Designing a minibinder against protein disulfide-isomerase A2

The target is the thioredoxin domain of protein disulfide-isomerase A2 from Pongo abelii.

Target sequence: RSPSEEPPEEEIPKEDGILVLSRHTLGLALREHPALLVEFYAPWCGHCQALAPEYSKAAAVLAAESSVVMLAKVDGPAQPELAEEFGVTEYPTLKFFRDGNRTHPEEYTGPREAEGIAEWLRRRVG

Starting binder sequence: SEEEFQEFLRELLEALEKIPLEEFERIVDAHRAWLMANPGADYHMYKIMFNMERLLHRRRKEAAAAQ

Predicted structure:
């Protein structure tokens, strides 16, 4: 891939409609998505495993509605500097970033179900 | 109690700090594998795993800087 190209979606891998972010790609995601929900997770966390299908379902619902919201995830153990930057002390932790504001994301503490996640996001972007 | 767990955790991490890095890596890998196979694990087991991985990351950075 040429270093002179910057296509947004091709630089950030996706899994089940969810952007997979690292310390190298969070900044790009924030610039390209005015509403970005980021899950900090760990592969070994049972609650994260339970959330994963609901999170993907929420992403699919919002995409079907042509929402500007993008859902993303960060492997916290693999990206410890990001986890430290955002004060993550447990998994899952969900942070909502608006308009590229990296310093004061809002934490999602609602139901860990697709309908709750989608409704919460609609209220913030709709 | 939560205070008892926090003291236990502090003592555990102090002990793990003294273990040779390769042995510590094996302990971390074993605990991670156990958690992945046991999705109903207690909250404190997740908290231990979180702190062990953070300690491992720091120790690996220190070892790399010493080379």
């Amino acid at each position: 891939r040429s270093p002179s190209e910057e296509p947004p979606e091709e630089e950030i891998p996706k899994e089940d409609g969810i952007l997979v972010l690292s310390r190298h790609t969070l900044g790009l995601a924030l610039r390209e998505h005015p509403a970005l929900l980021v899950e900090f997770y760990a592969p070994w966390c049972g609650h994260c495993q339970a959330l994963a299908p609901e999170y993907s379902k929420a992403a699919a619902v919002l995409a079907a509605e042509s929402s500007v919201v993008m859902l993303a995830k960060v492997d916290g153990p693999a990206q410890p500097e990001l986890a430290e930057e955002f004060g993550v002390t447990e998994y899952p932790t969900l942070k909502f970033f608006r308009d590229g504001n990296r310093t004061h994301p809002e934490e999602y503490t609602g139901p860990r179900e697709a309908e709750g996640i989608a409704e919460w996001l609609r209220r913030r972007v709709g | 109690s939560e205070e008892e767990f926090q003291e236990f955790l502090r003592e555990l991490l102090e002990a793990l700090e003294k273990i040779p890095l390769e042995e510590f890596e094996r302990i971390v890998d074993a605990h991670r594998a156990w958690l992945m196979a046991n999705p109903g694990a207690d909250y404190h087991m997740y908290k231990i795993m979180f702190n062990m991985e953070r300690l491992l990351h720091r120790r690996r950075k220190e070892a790399a800087a010493a080379q």

All structures and outcomes here are computed predictions, and no binding has been measured.

The first variant, Tyr46Glu in the binder's third helix, ranks far higher than the starting design. Both residues lie against target Trp44 and Cys45 and hydrogen-bond to the backbone of target Gly46, while binder Arg54 loses its bond to the backbone of target Val88. These contacts do not explain the gain, though a carboxylate may suit the start of a target helix, where backbone amides favor negative charge. This variant becomes the current lead.

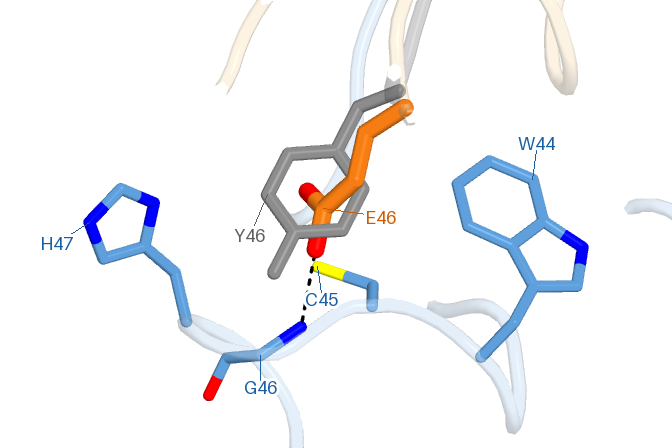
Tyr46Glu, with the old side chain in gray, the new one in orange, and target Trp44, Cys45, Gly46 and His47 in blue. Only one of the repeated predictions is pictured each time, with dashes for its possible hydrogen bonds; the text counts only contacts that most of the models share.

With Tyr43Arg, in the same helix, the modelled interface improves. The tyrosine has no stable partner, whereas arginine forms a salt bridge with target Glu90 and a hydrogen bond to the backbone of target Tyr91. Binder Glu46 also gains a bond to target His47, and binder Arg54 recovers its backbone bond. Together these seem to outweigh the nearby positive charge of target Arg112. The edit is carried forward.

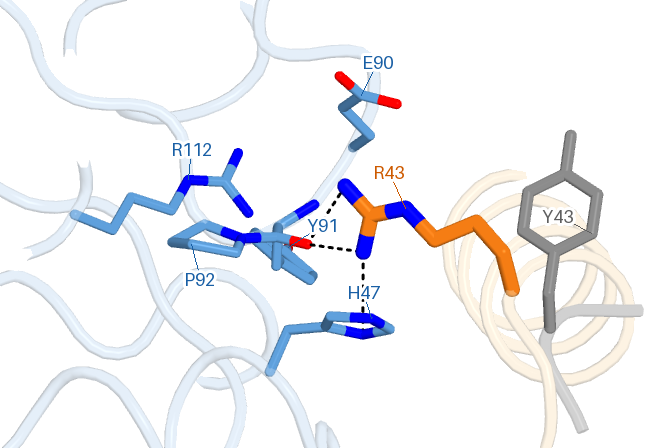
Tyr43Arg with target His47, Glu90, Tyr91 and Arg112.

Met49Gln, also in the third helix, is predicted to be harmless but brings no gain. Either side chain rests on target Trp44, suggesting that a flexible, unbranched polar residue can stand in for methionine. The current lead keeps Met49.

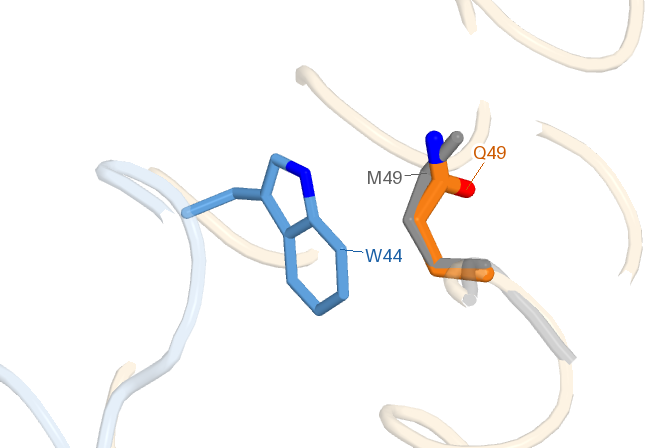
Met49Gln beside target Trp44.

Glu46Tyr, which restores the starting residue, ranks far lower than the current lead. Tyrosine preserves the contacts with target Trp44, Cys45 and Gly46 but gives up the hydrogen bond to His47. Binder Arg43 also loses its salt bridge, and binder Met36 leaves target Pro43, so the ring may unsettle its surroundings. Glutamate stays.

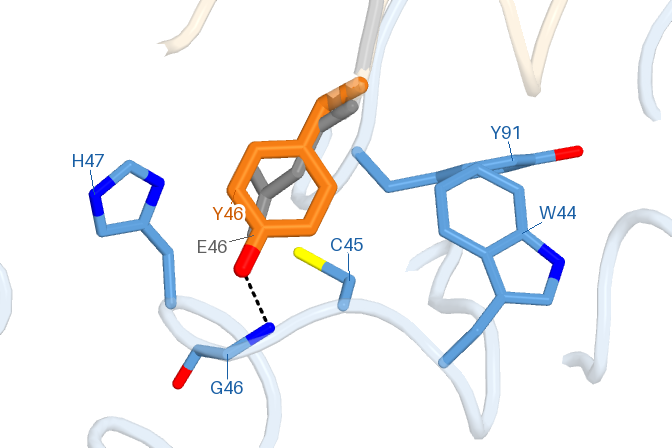
Glu46Tyr with target Trp44, Cys45, Gly46 and His47.

Under Arg43Tyr/Glu46Tyr/Met49Gln, the modelled interface deteriorates sharply. Binder Tyr43 only grazes target Glu90, without arginine's salt bridge or backbone bond. Binder Tyr46 leans on target His47 instead of bonding to it, and binder Gln49 stays on target Trp44. The earlier single edits suggest that Glu46Tyr could account for much of the drop. None of the three is kept.

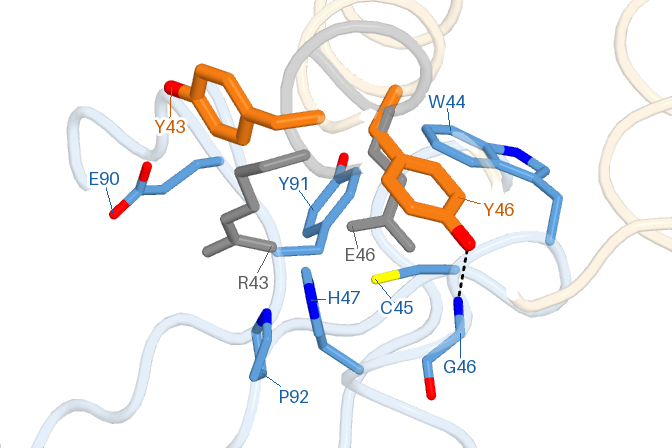
Glu46Tyr and Arg43Tyr with target Trp44, His47, Glu90 and Tyr91.

Glu46Gln is predicted to be harmful. Glutamine still touches target Trp44 but loses Cys45 and the hydrogen bonds to Gly46 and His47, and the salt bridge of binder Arg43 disappears. Because the amide has nearly the shape of glutamate, the comparison points to the negative charge as important here. The current lead is unchanged.

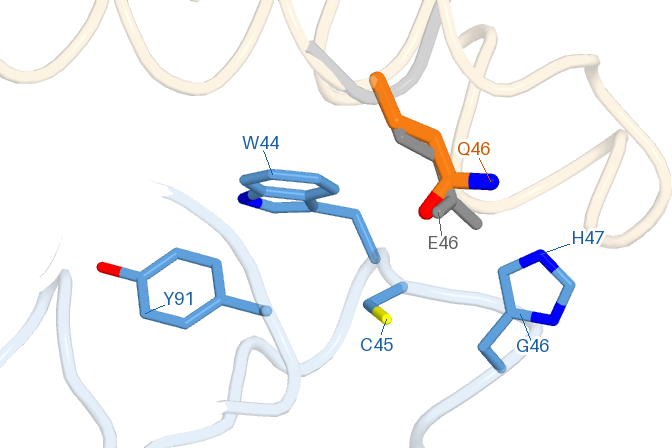
Glu46Gln with target Trp44, Cys45, Gly46 and His47.

Phe50Arg, midway along the third helix, ranks far lower. Phenylalanine covers the target loop from Val88 to Tyr91, while arginine lies against target Trp44 and bonds to the backbone of Thr89. Binder Arg32 loses its hold on that tryptophan, and binder Arg43 its salt bridge. New links from binder His57 and Lys61 to target Glu84 do not compensate. A long, charged side chain probably disturbs the packing here, and the edit is dropped.

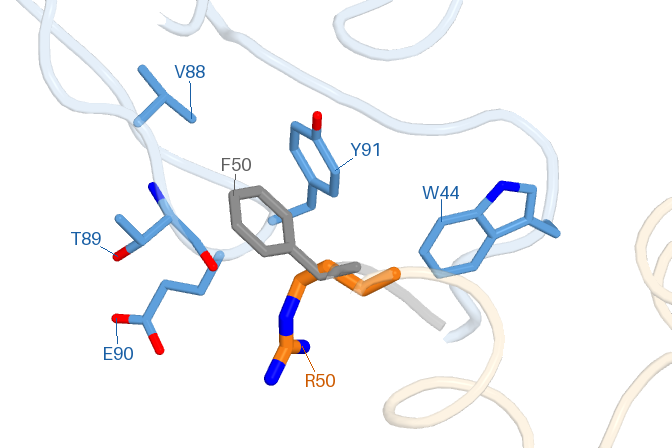
Phe50Arg with target Trp44 and Val88 through Tyr91.

Met49Tyr is predicted to be very harmful. Tyrosine still meets target Trp44, but binder Glu53 loses both its hydrogen bond and its packing with that residue. Since glutamine is tolerated at binder position 49, the likely problem is the bulky ring displacing a neighboring interaction. Methionine remains.

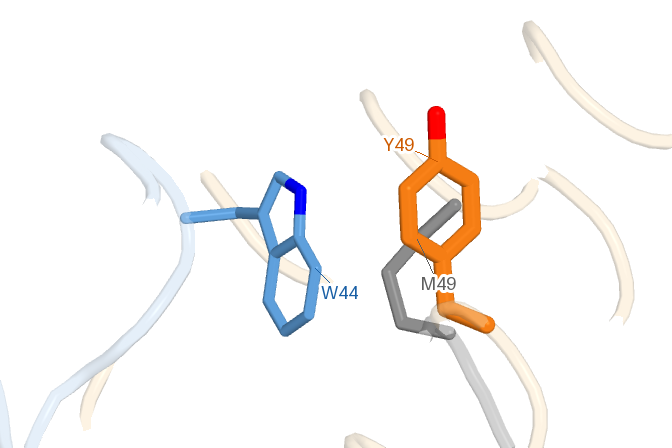
Met49Tyr beside target Trp44.

Glu53Ile, a turn further along the helix, ranks far lower. Glutamate hydrogen-bonds to target Trp44 and fits against both it and Pro77. The variant cannot be placed reliably on the target, so its contacts are unknown, but isoleucine's inability to accept a bond from the indole NH is a plausible cause. The edit is discarded.

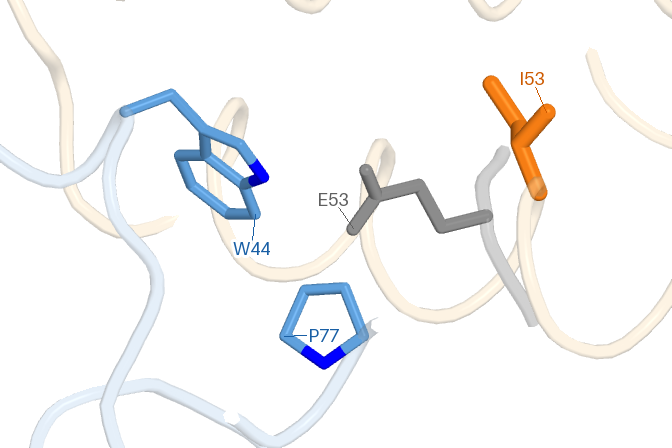
Glu53Ile laid onto the earlier design's pose, with target Trp44 and Pro77.

The modelled interface deteriorates with Lys47Tyr, in the third helix. Lysine only brushes target Glu90, and tyrosine is equally marginal against target Thr89. The cost may be indirect, since binder Glu46 loses its hydrogen bond to target His47. Lysine is retained.

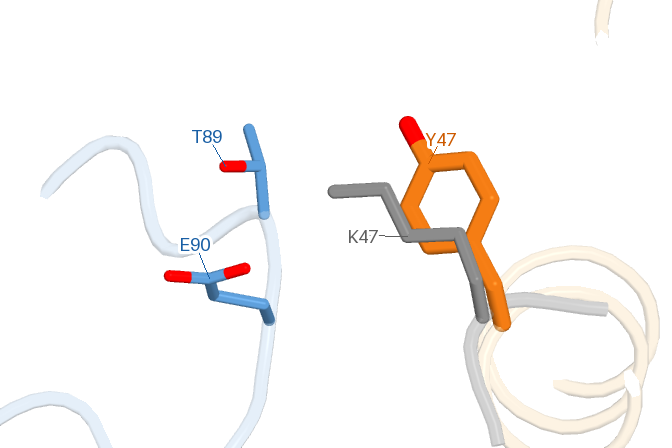
Lys47Tyr with target Thr89 and Glu90.

Leu35Met, in the second helix, leaves the ranking about where it is. Both side chains sit against target Trp44, which appears to accept either of these similarly sized hydrophobic groups. The current lead keeps leucine.

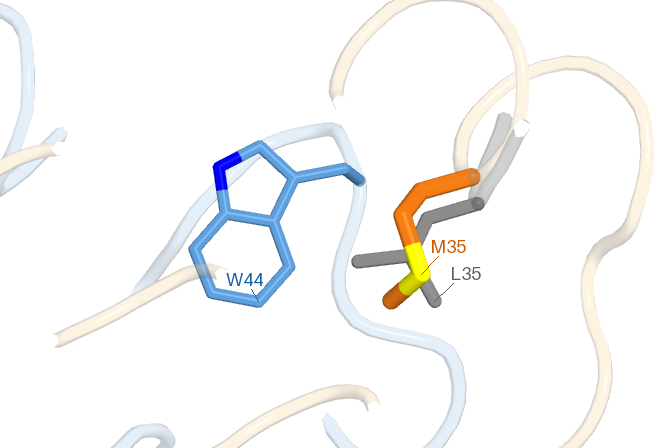
Leu35Met beside target Trp44.

Arg32Leu/Met49Val/Arg54Met, spanning the second and third helices, ranks lower. Binder Leu32 and Val49 maintain contact with target Trp44, while binder Met54 trades arginine's bond to the backbone of target Val88 for packing against Ala83 and Glu84. The lost bond or the shorter side chains around the tryptophan could be responsible, but this variant cannot separate them. It is set aside.

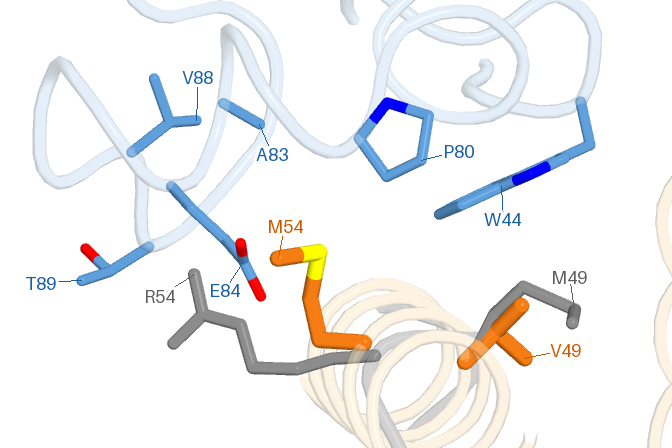
Arg54Met and Met49Val with target Trp44, Ala83, Glu84 and Val88.

Lys47His ranks about level with the current lead. Histidine turns a glancing contact with target Glu90 into a hydrogen bond, but perhaps gains little over bonding with water. The edit is not adopted.

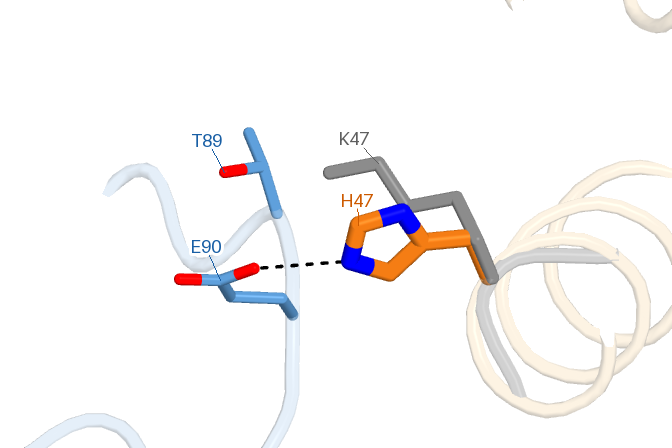
Lys47His with target Thr89 and Glu90.

Lys61His, toward the end of the third helix, is predicted to be harmless, with no clear benefit. Neither residue holds a lasting contact with the target in this setting, which fits the neutral result. Lysine stays.

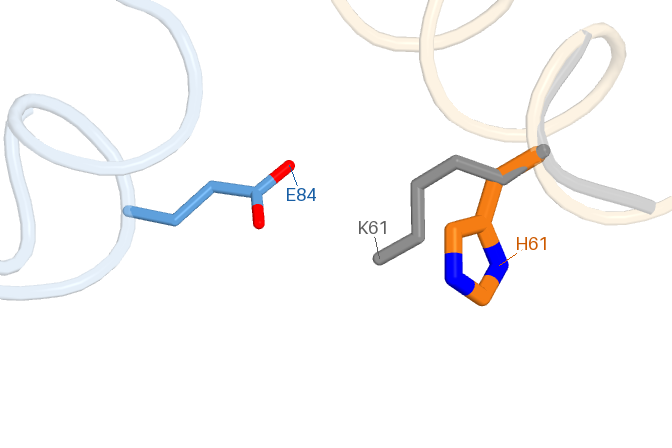
Lys61His with target Glu84.

Met36Phe/Asp42Ser/Phe50Ala is predicted to be helpful. In the second helix, binder Phe36 takes over methionine's contacts with target Pro43 and Trp44, and in the following loop binder Ser42 lightly touches target His47. Binder Ala50 retains only target Tyr91 among phenylalanine's partners, yet its neighbors engage: binder Lys47 meets target Glu90, Asn51 bonds to the backbone of target Thr89, and Arg54 rests against that threonine. Binder Arg43 loses its salt bridge. The small alanine may let the helix settle closer to the loop, but no edit can be credited alone. All three enter the current lead.

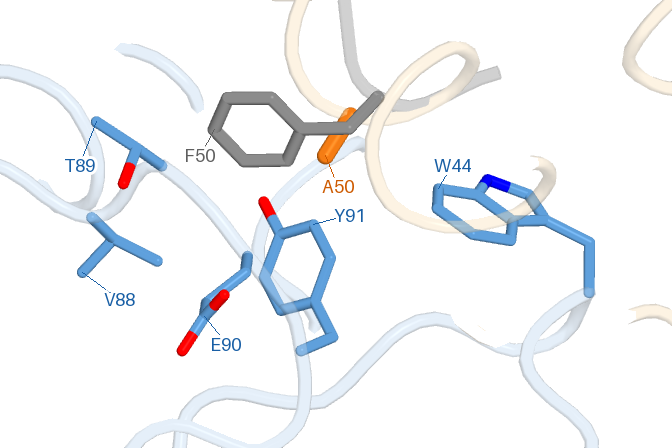
Phe50Ala with target Trp44 and Val88 through Tyr91.

With Ala50Thr/Asn51His/Lys61Tyr, all in the third helix, the modelled interface deteriorates. Binder Thr50 adds contact with target Thr89, but binder His51 lacks asparagine's backbone bond to it. Binder Tyr61 forfeits the salt bridge to target Glu84 that lysine makes in the current lead, and binder His57 loses target Glu81 and Glu84. The missing polar links probably outweigh the added packing, although each edit's share is unknown. None is carried forward.

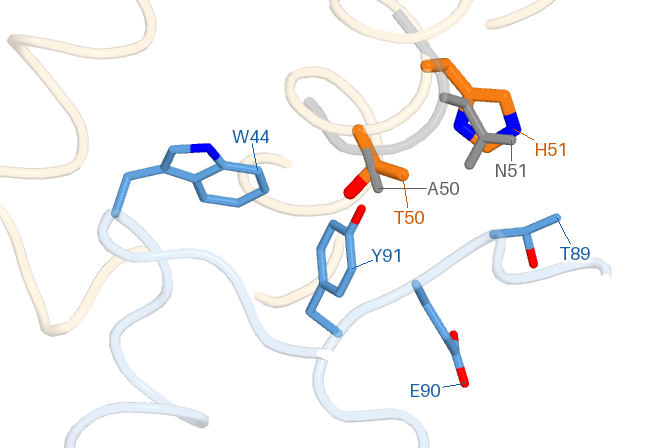
Ala50Thr and Asn51His with target Trp44, Thr89, Glu90 and Tyr91.

Phe36Ile/Ala41His/Glu46Ser ranks far lower. Binder Ile36 keeps target Trp44 but loses Pro43. In the binder's loop, where Ala41 hardly reaches target His47, histidine bonds to the backbone of target Trp44 and Gly46 and touches Cys45. Binder Ser46, however, makes only faint contacts and none of glutamate's hydrogen bonds. That loss is the likeliest cause, given the other replacements of this glutamate, though it is not isolated here. The current lead stands.

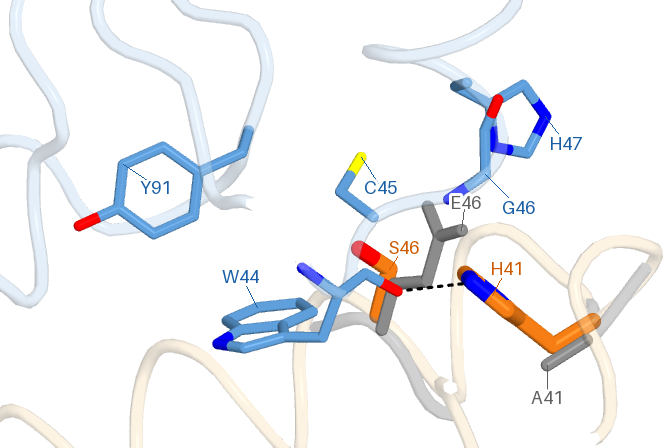
Glu46Ser and Ala41His with target Trp44, Cys45, Gly46 and His47.

Glu53Pro is predicted to be severely harmful. No dependable arrangement of the complex emerges, so new contacts cannot be assigned. Proline removes the carboxylate that bonds to target Trp44, as isoleucine does, and may also distort the third helix. The edit is not kept.

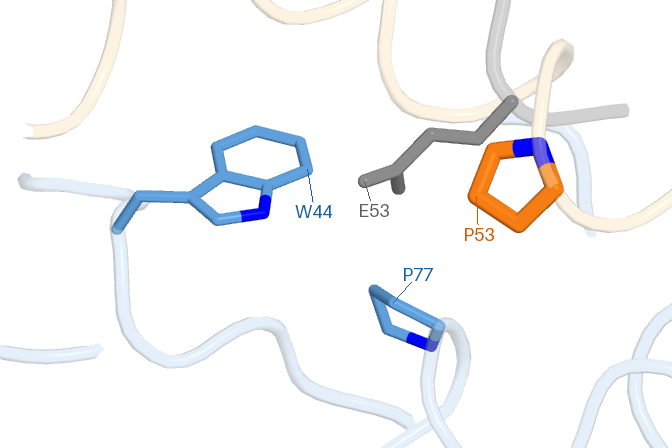
Glu53Pro laid onto the earlier design's pose, with target Trp44 and Pro77.

The best design overall carries Met36Phe/Asp42Ser/Tyr43Arg/Tyr46Glu/Phe50Ala. It ranks far higher than the start, and its interface is predicted with confidence.

Final binder sequence: SEEEFQEFLRELLEALEKIPLEEFERIVDAHRAWLFANPGASRHMEKIMANMERLLHRRRKEAAAAQ

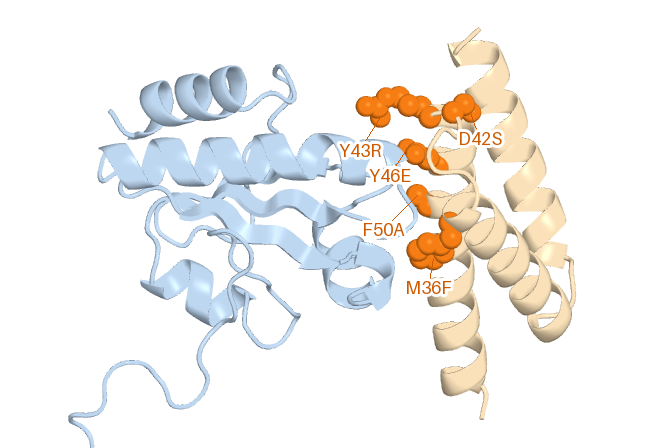
The final complex, with the target pale blue, the binder pale orange, and side chains that differ from the start as orange spheres.

The predictions favor a binder anchored by glutamates at positions 46 and 53. Binder Glu46 bonds to the start of the target helix at Gly46 and His47, and even glutamine is a poorer fit. Binder Glu53 bonds to target Trp44, which is also surrounded by binder Arg32, Leu35, Phe36 and Met49. This enclosure tolerates methionine at 35 and glutamine at 49.

Along the target loop from Thr89 to Tyr91, the favored arrangement combines a small binder residue at 50, tested only alongside other edits, with a backbone bond from Asn51, packing from Arg54 and a salt bridge from Lys47. Arginine is preferred to tyrosine at binder position 43, although it ends up against target His47 without its earlier salt bridge. Binder His57 and Lys61 supply polar partners for target Glu84. The predictions argue against replacing either anchoring glutamate, placing tyrosine at binder position 47 or 49, or putting arginine at 50.